Q: A glutamate on a helix near the end of the target, a DUF1617 family protein from Bacillota, faces an arginine from a nanobody binder. What does the surface around it favor?

The target is: MKLTNQTLLNSISKLRVLSQKQLPVKVSYAIAKNISKIEKELTIYEIERQKLIDKYAEKDNEGKVVADNNGQIKFKDKEGWEKDIKELLDIENEIDIHKFKIEELEGYNMTPAELMSIEYMIEE

The starting nanobody is: QLQLVESGGGLVQAGGSMRLSCAASGSIEKYVVGWHRQAPGKQRELVAAIIKSLASADDSVKGRFTISRDNTKNTVYLQMNSLKVEDTAVYYCARLYYDSYPGYYWGQGTQVTVSS

Predicted starting complex, target first:
Amino acid sequence: MKLTNQTLLNSISKLRVLSQKQLPVKVSYAIAKNISKIEKELTIYEIERQKLIDKYAEKDNEGKVVADNNGQIKFKDKEGWEKDIKELLDIENEIDIHKFKIEELEGYNMTPAELMSIEYMIEE
Amino acid sequence: QLQLVESGGGLVQAGGSMRLSCAASGSIEKYVVGWHRQAPGKQRELVAAIIKSLASADDSVKGRFTISRDNTKNTVYLQMNSLKVEDTAVYYCARLYYDSYPGYYWGQGTQVTVSS
């Protein structure tokens, strides 16, 4: 399955929360496997993101990245940063997603947001 | 590309009922489809979602709103009962993509206005 870096970032925090919930064994196992696979891919993403920060961030006299009052990075070339980070976020990763059947969730209380977060893990 | 079009909004008195429709240009059987709403000056919020036979409504509307679908018509419904003034919002139907942002596929929605 092809998943963008953006999708992986949107999913990972929600999956970590879901992994704390008591779920059917097959669903819980799939979530744990997919967290491990996603974290592996996001390590590569973070390395490349750091290179873009080094390229576009304002730096002080000691070569340290400058942040604003909210802790957000200041960019010397904001348009270049936005273009390149968007390209990085849009890169697809081939991931062998561990899937489960939706019937495994029958009788479990799921919120609408929880259903949305696991959509790509559902076997047809 | 799958397209979703909302309809069925309008003016309704508090305590009343209304059904919204979400017509799809193709099969929606395999997808998560959700209803969101946005009141003036507020963030868009997910109120209900459905995939296959599994439907869920947010706690704030649970027991009053029911999401359903008709795969023969490629249509998702939101049945809204016991409407309150605070339910006044623009309602949006979307296929919920794991690789898409909310709002990427947002149309204009359908206005629901609940008068006291």

A: Every structure and outcome here is predicted, and none is measured. That glutamate is the target's Glu119, with each chain numbered sequentially rather than by an antibody scheme. Each step mutates the binder and is compared with the baseline, the best design so far.

Q: What comes of isoleucine in place of Leu54 and threonine in place of Ser56, both in the CDR2 loop?

A: The design ranks worse. In the baseline, Leu54 rests against the target's Ile102, Leu105 and Leu115, while Ser56 hydrogen-bonds to the backbone of target Met110. The variant has no reliable pose. Both new side chains branch close to the backbone, which may crowd this patch.

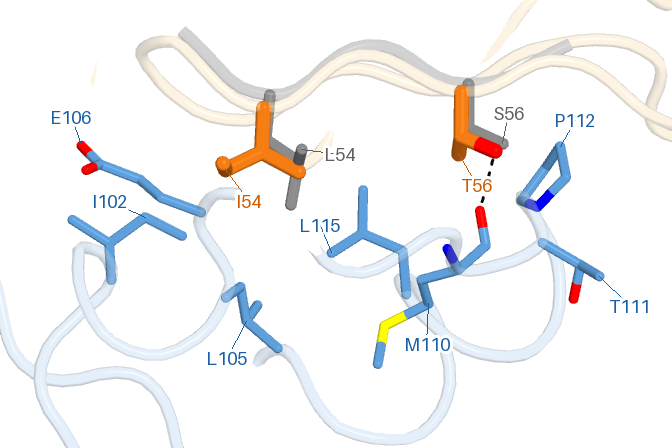
Isoleucine in place of Leu54 and threonine in place of Ser56 near target Leu105 and Met110, with old side chains gray, new ones orange and target residues blue. Only one of the repeated predictions is pictured each time, with dashes for its possible hydrogen bonds; the text counts only contacts that most of the models share.

Q: And tyrosine in place of Arg95 with serine in place of Asp99, in CDR3?

A: That ranks worse. Arg95 forms a salt bridge with target Glu119, whereas the neutral tyrosine finds no lasting partner. Position 99 only grazes the target either way, so the lost charge pair is the likelier cause. A new contact between binder Tyr104 and target Met116 apparently cannot compensate.

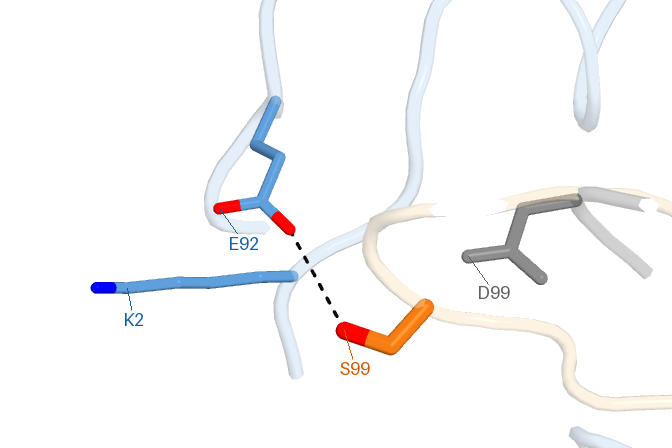
Serine in place of Asp99 near target Lys2 and Glu92, with the old binder laid onto the new pose.

Q: What about histidine in place of Ser56 and lysine in place of Leu96?

A: The pair ranks worse. Leu96, in CDR3, normally lies against target Met116, and the variant cannot be placed with confidence. Lysine may bring an unwelcome charge to that nonpolar contact, and histidine may be too large for the serine's spot.

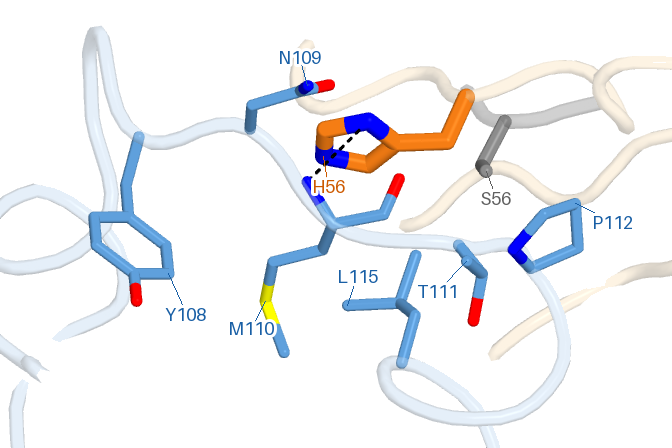
Histidine in place of Ser56, with target Met110, Thr111 and Pro112.

Q: Suppose aspartate goes in place of both Ser56 and Leu96?

A: Then it ranks far worse. No dependable pose emerges. Carboxylates are costly to pull out of water, and neither the target's Pro112 nor its Met116 offers a countercharge, which could account for the drop.

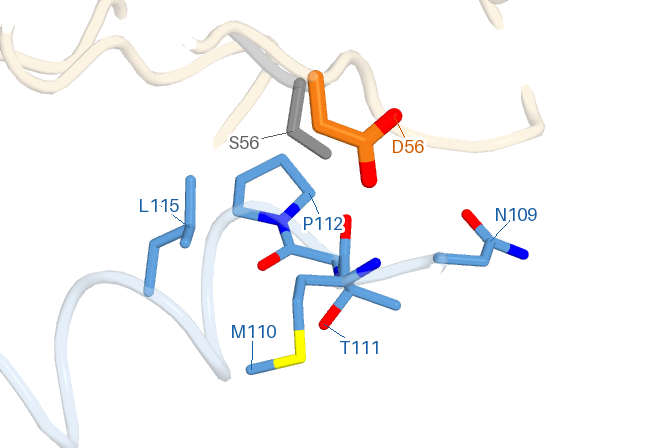
Aspartate in place of Ser56 near target Met110 and Pro112, with the variant laid onto the earlier pose.

Q: How does glycine in place of Lys30 fare, with tyrosine in place of Ala57?

A: Far worse than the baseline. Glycine cannot keep the salt bridge from Lys30, in CDR1, to target Glu124, and tyrosine adds bulk where Ala57 just brushes target Pro112. With the new pose uncertain, either could be responsible.

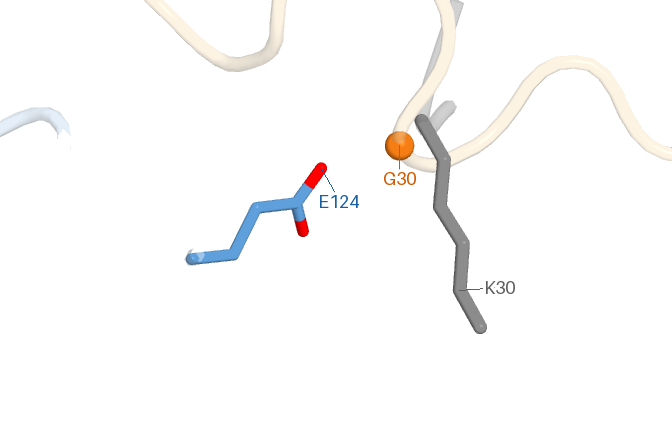
Glycine in place of Lys30, with target Glu124.

Q: What follows from tyrosine in place of Ser56 and phenylalanine in place of Tyr98?

A: This step ranks far worse. Tyr98, in CDR3, lies against the target's Leu3, Thr7, Glu119 and Tyr120. Phenylalanine removes only its hydroxyl, so the large ring at 56 seems more suspect, though there is no trustworthy pose to confirm it.

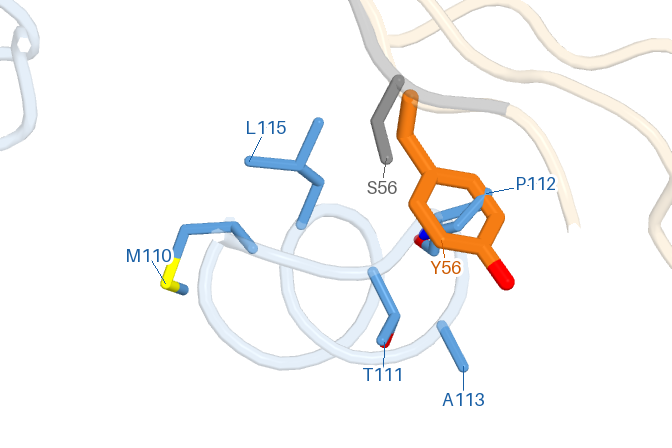
Tyrosine in place of Ser56 near target Met110 and Pro112, with the variant laid onto the earlier pose.

Q: And histidine in place of Val32, together with tryptophan in place of Ser56?

A: The result is a far worse ranking. Val32, in CDR1, sits against target Glu119, and Ser56 against target Thr111 and Pro112. Rings at both compact positions may hold the surfaces apart, but the variant's arrangement is unresolved.

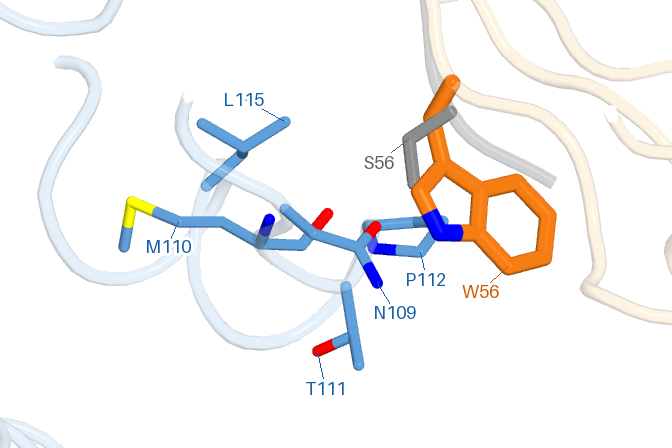
Tryptophan in place of Ser56, with target Met110, Thr111 and Pro112.

Q: What happens with tryptophan in place of Leu54 and glycine in place of Ser56?

A: It ranks far worse, without a credible pose. Tryptophan may overfill the leucine's hydrophobic patch, while glycine has no hydroxyl to offer target Met110 and may loosen the loop. Ser56 has never changed alone, so its share of these losses is unknown.

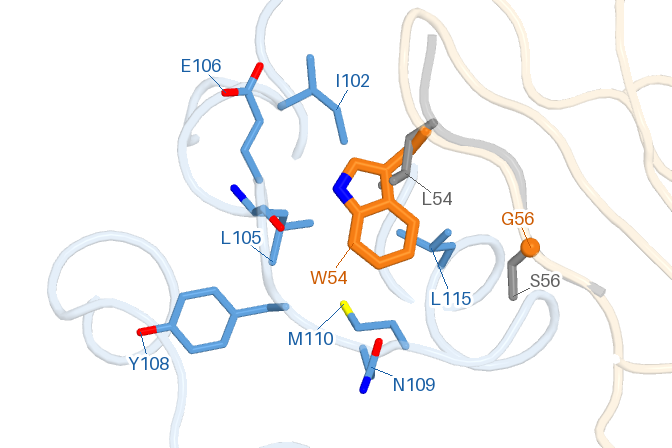
Tryptophan in place of Leu54 and glycine in place of Ser56, with target Ile102, Leu105 and Met110.

Q: How about isoleucine in place of Tyr98 and arginine in place of Tyr101, both in CDR3?

A: This ranks better, and both mutations enter the baseline. Ile98 trades the tyrosine's partners for the target's Asn10, Ser11, Lys14 and Ser117, with a backbone hydrogen bond to Asn10. Arg101 loses its predecessor's contact with target Gln6 and finds no stable replacement, while binder Val32 gains target Leu115. The smaller side chain at 98 may let the loop settle against these helices, although the two mutations are not tested separately.

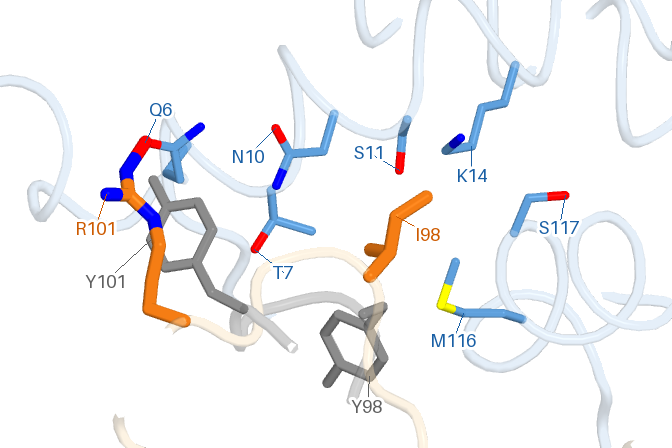
Isoleucine in place of Tyr98 and arginine in place of Tyr101, with target Gln6, Asn10, Lys14 and Ser117.

Q: From there, what do valine in place of Leu54 and asparagine in place of Asp99 do?

A: They rank worse. The pose shifts, and Val54 keeps the target's Ile102 and Leu105 but exchanges Leu115 for Glu106. Position 99 hydrogen-bonds to target Lys99 instead of Thr7, and binder Val32 loses its backbone hydrogen bond to target Glu119. The leucine's reach, the aspartate's charge or both may help keep the binder aligned.

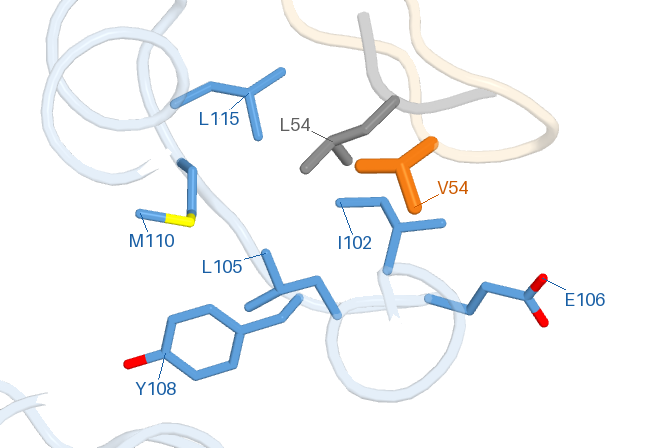
Valine in place of Leu54, with target Ile102, Leu105, Glu106 and Leu115.

Q: And serine in place of Arg95 with valine in place of Ile98?

A: That combination ranks far worse. The salt bridge to target Glu119 disappears, as do the contacts of position 98 around target Asn10. The binder moves, leaving both shorter side chains merely skimming Glu119. Both replacements of Arg95 accompany a decline, suggesting that its charge matters, though neither comes alone.

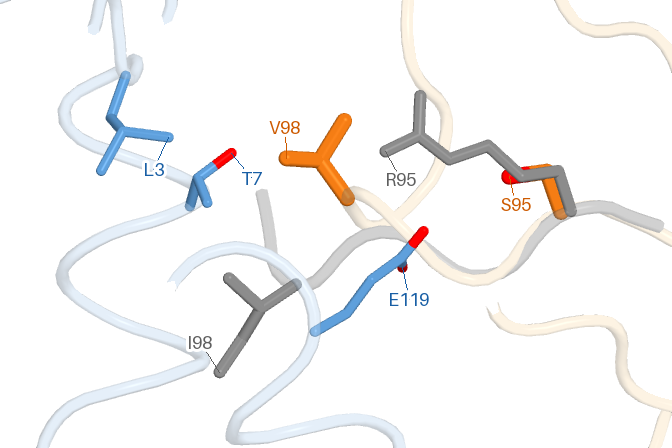
Serine in place of Arg95 and valine in place of Ile98 near target Glu119, with the old binder laid onto the new pose.

Q: Where does tryptophan in place of Val32 lead, with alanine in place of Asp58?

A: To a far worse ranking. In this baseline, Val32 nestles against the target's Leu115, Met116 and Glu119, while Asp58, in CDR2, hardly reaches target Pro112. The variant has no convincing pose, plausibly because tryptophan cannot fit the valine's space.

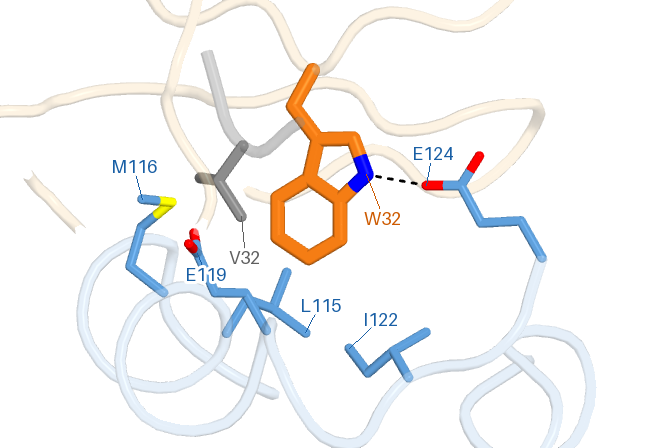
Tryptophan in place of Val32, with target Leu115, Met116 and Glu119.

Q: What if tryptophan in place of Val32 comes with methionine in place of Ile50?

A: It too ranks far worse, with no clear placement. Ile50, in CDR2, has only a glancing contact with target Leu115. The same result with a different peripheral mutation points toward bulk at 32 as the shared problem.

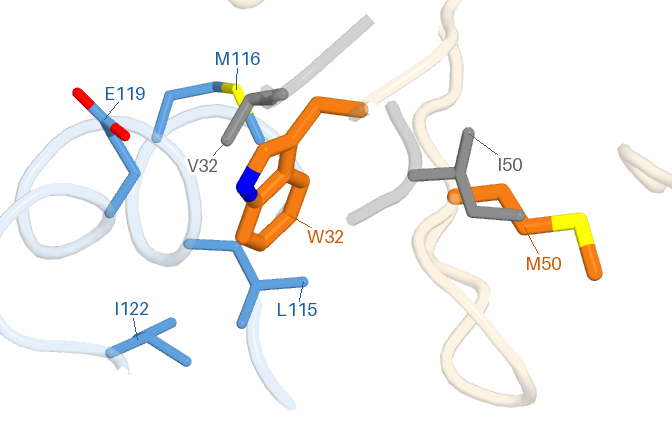
Tryptophan in place of Val32 and methionine in place of Ile50, with target Leu115 and Glu119.

Q: What about phenylalanine in place of Tyr97 and glutamine in place of Arg101?

A: The ranking is about level, so the baseline stays. Either ring at 97 just grazes target Met116, and Gln101 scarcely meets target Asn10. Binder Leu46 gains a contact with target Ala113, and binder Asp99 a hydrogen bond to Asn10, without evident benefit. Both mutated CDR3 positions appear marginal to the interface.

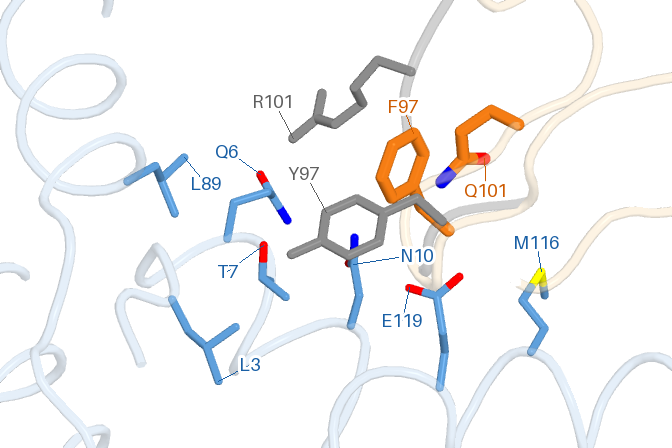
Phenylalanine in place of Tyr97 and glutamine in place of Arg101, with target Asn10 and Met116.

Q: How do histidine in place of Lys30 and tryptophan in place of Ile51 compare?

A: They rank far worse. By now Lys30 only brushes the target, whereas Ile51, in CDR2, fits against target Leu115, Glu119 and Ile122. Crowding at 51 is therefore the likelier explanation, but the pose is too uncertain to show it.

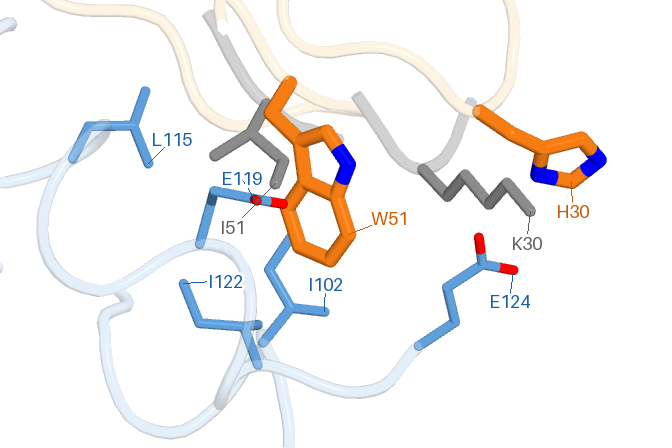
Histidine in place of Lys30 and tryptophan in place of Ile51, with target Glu119, Ile122 and Glu124.

Q: And leucine in place of Ile51 with threonine in place of Tyr97?

A: The design ranks better, and both mutations are kept. Leu51 retains the target's Glu119 and Ile122, gives up Leu115, and reaches Ile102 and Ile118. Thr97, like the tyrosine, only skims target Met116. Binder Leu54 gains target Met110, and binder Asp99 hydrogen-bonds to target Asn10. Leucine has the same volume as isoleucine but branches farther out, which may suit this hydrophobic patch, though threonine could also contribute.

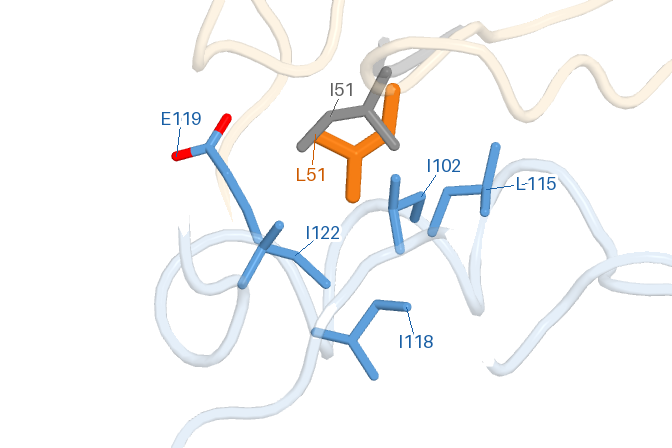
Leucine in place of Ile51, with target Ile102, Ile118, Glu119 and Ile122.

Q: Which design comes out best overall?

A: The one carrying Leu51, Thr97, Ile98 and Arg101. It ranks far better than the start, and its interface is predicted with moderate confidence.

Its sequence is: QLQLVESGGGLVQAGGSMRLSCAASGSIEKYVVGWHRQAPGKQRELVAAILKSLASADDSVKGRFTISRDNTKNTVYLQMNSLKVEDTAVYYCARLTIDSRPGYYWGQGTQVTVSS

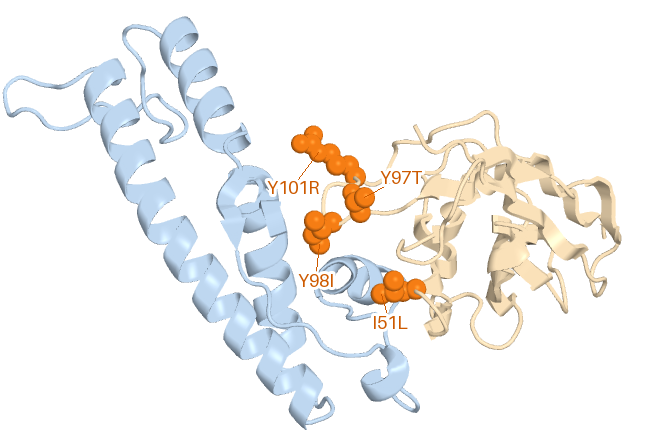
The whole final complex, with the target pale blue, the binder pale orange and side chains that differ from the start as orange spheres.

Q: So what does this target want from a binder?

A: Around target Glu119, the predictions favor a positive partner, binder Arg95, and a compact neighbor, Val32, with its backbone hydrogen bond. They favor medium aliphatic side chains on the hydrophobic surface: binder Leu51 and Leu54 over the patch around target Ile102, and Leu96 against target Met116. Binder Leu46 and Ala49 meet target Pro112, beside the small, polar Ser56 that bonds to the backbone of target Met110. In CDR3, the favored design sets aliphatic Ile98 against the target's Asn10, Lys14 and Ser117, with Asp99 hydrogen-bonding to its Thr7 and Asn10.

Because the mutations come in pairs, rules for single positions remain inferences. With that caution, the predictions favor keeping the binder's Ser56 and Arg95, and avoiding large rings at 32, 51 and 54, branching near the backbone at 54, and charge at 96.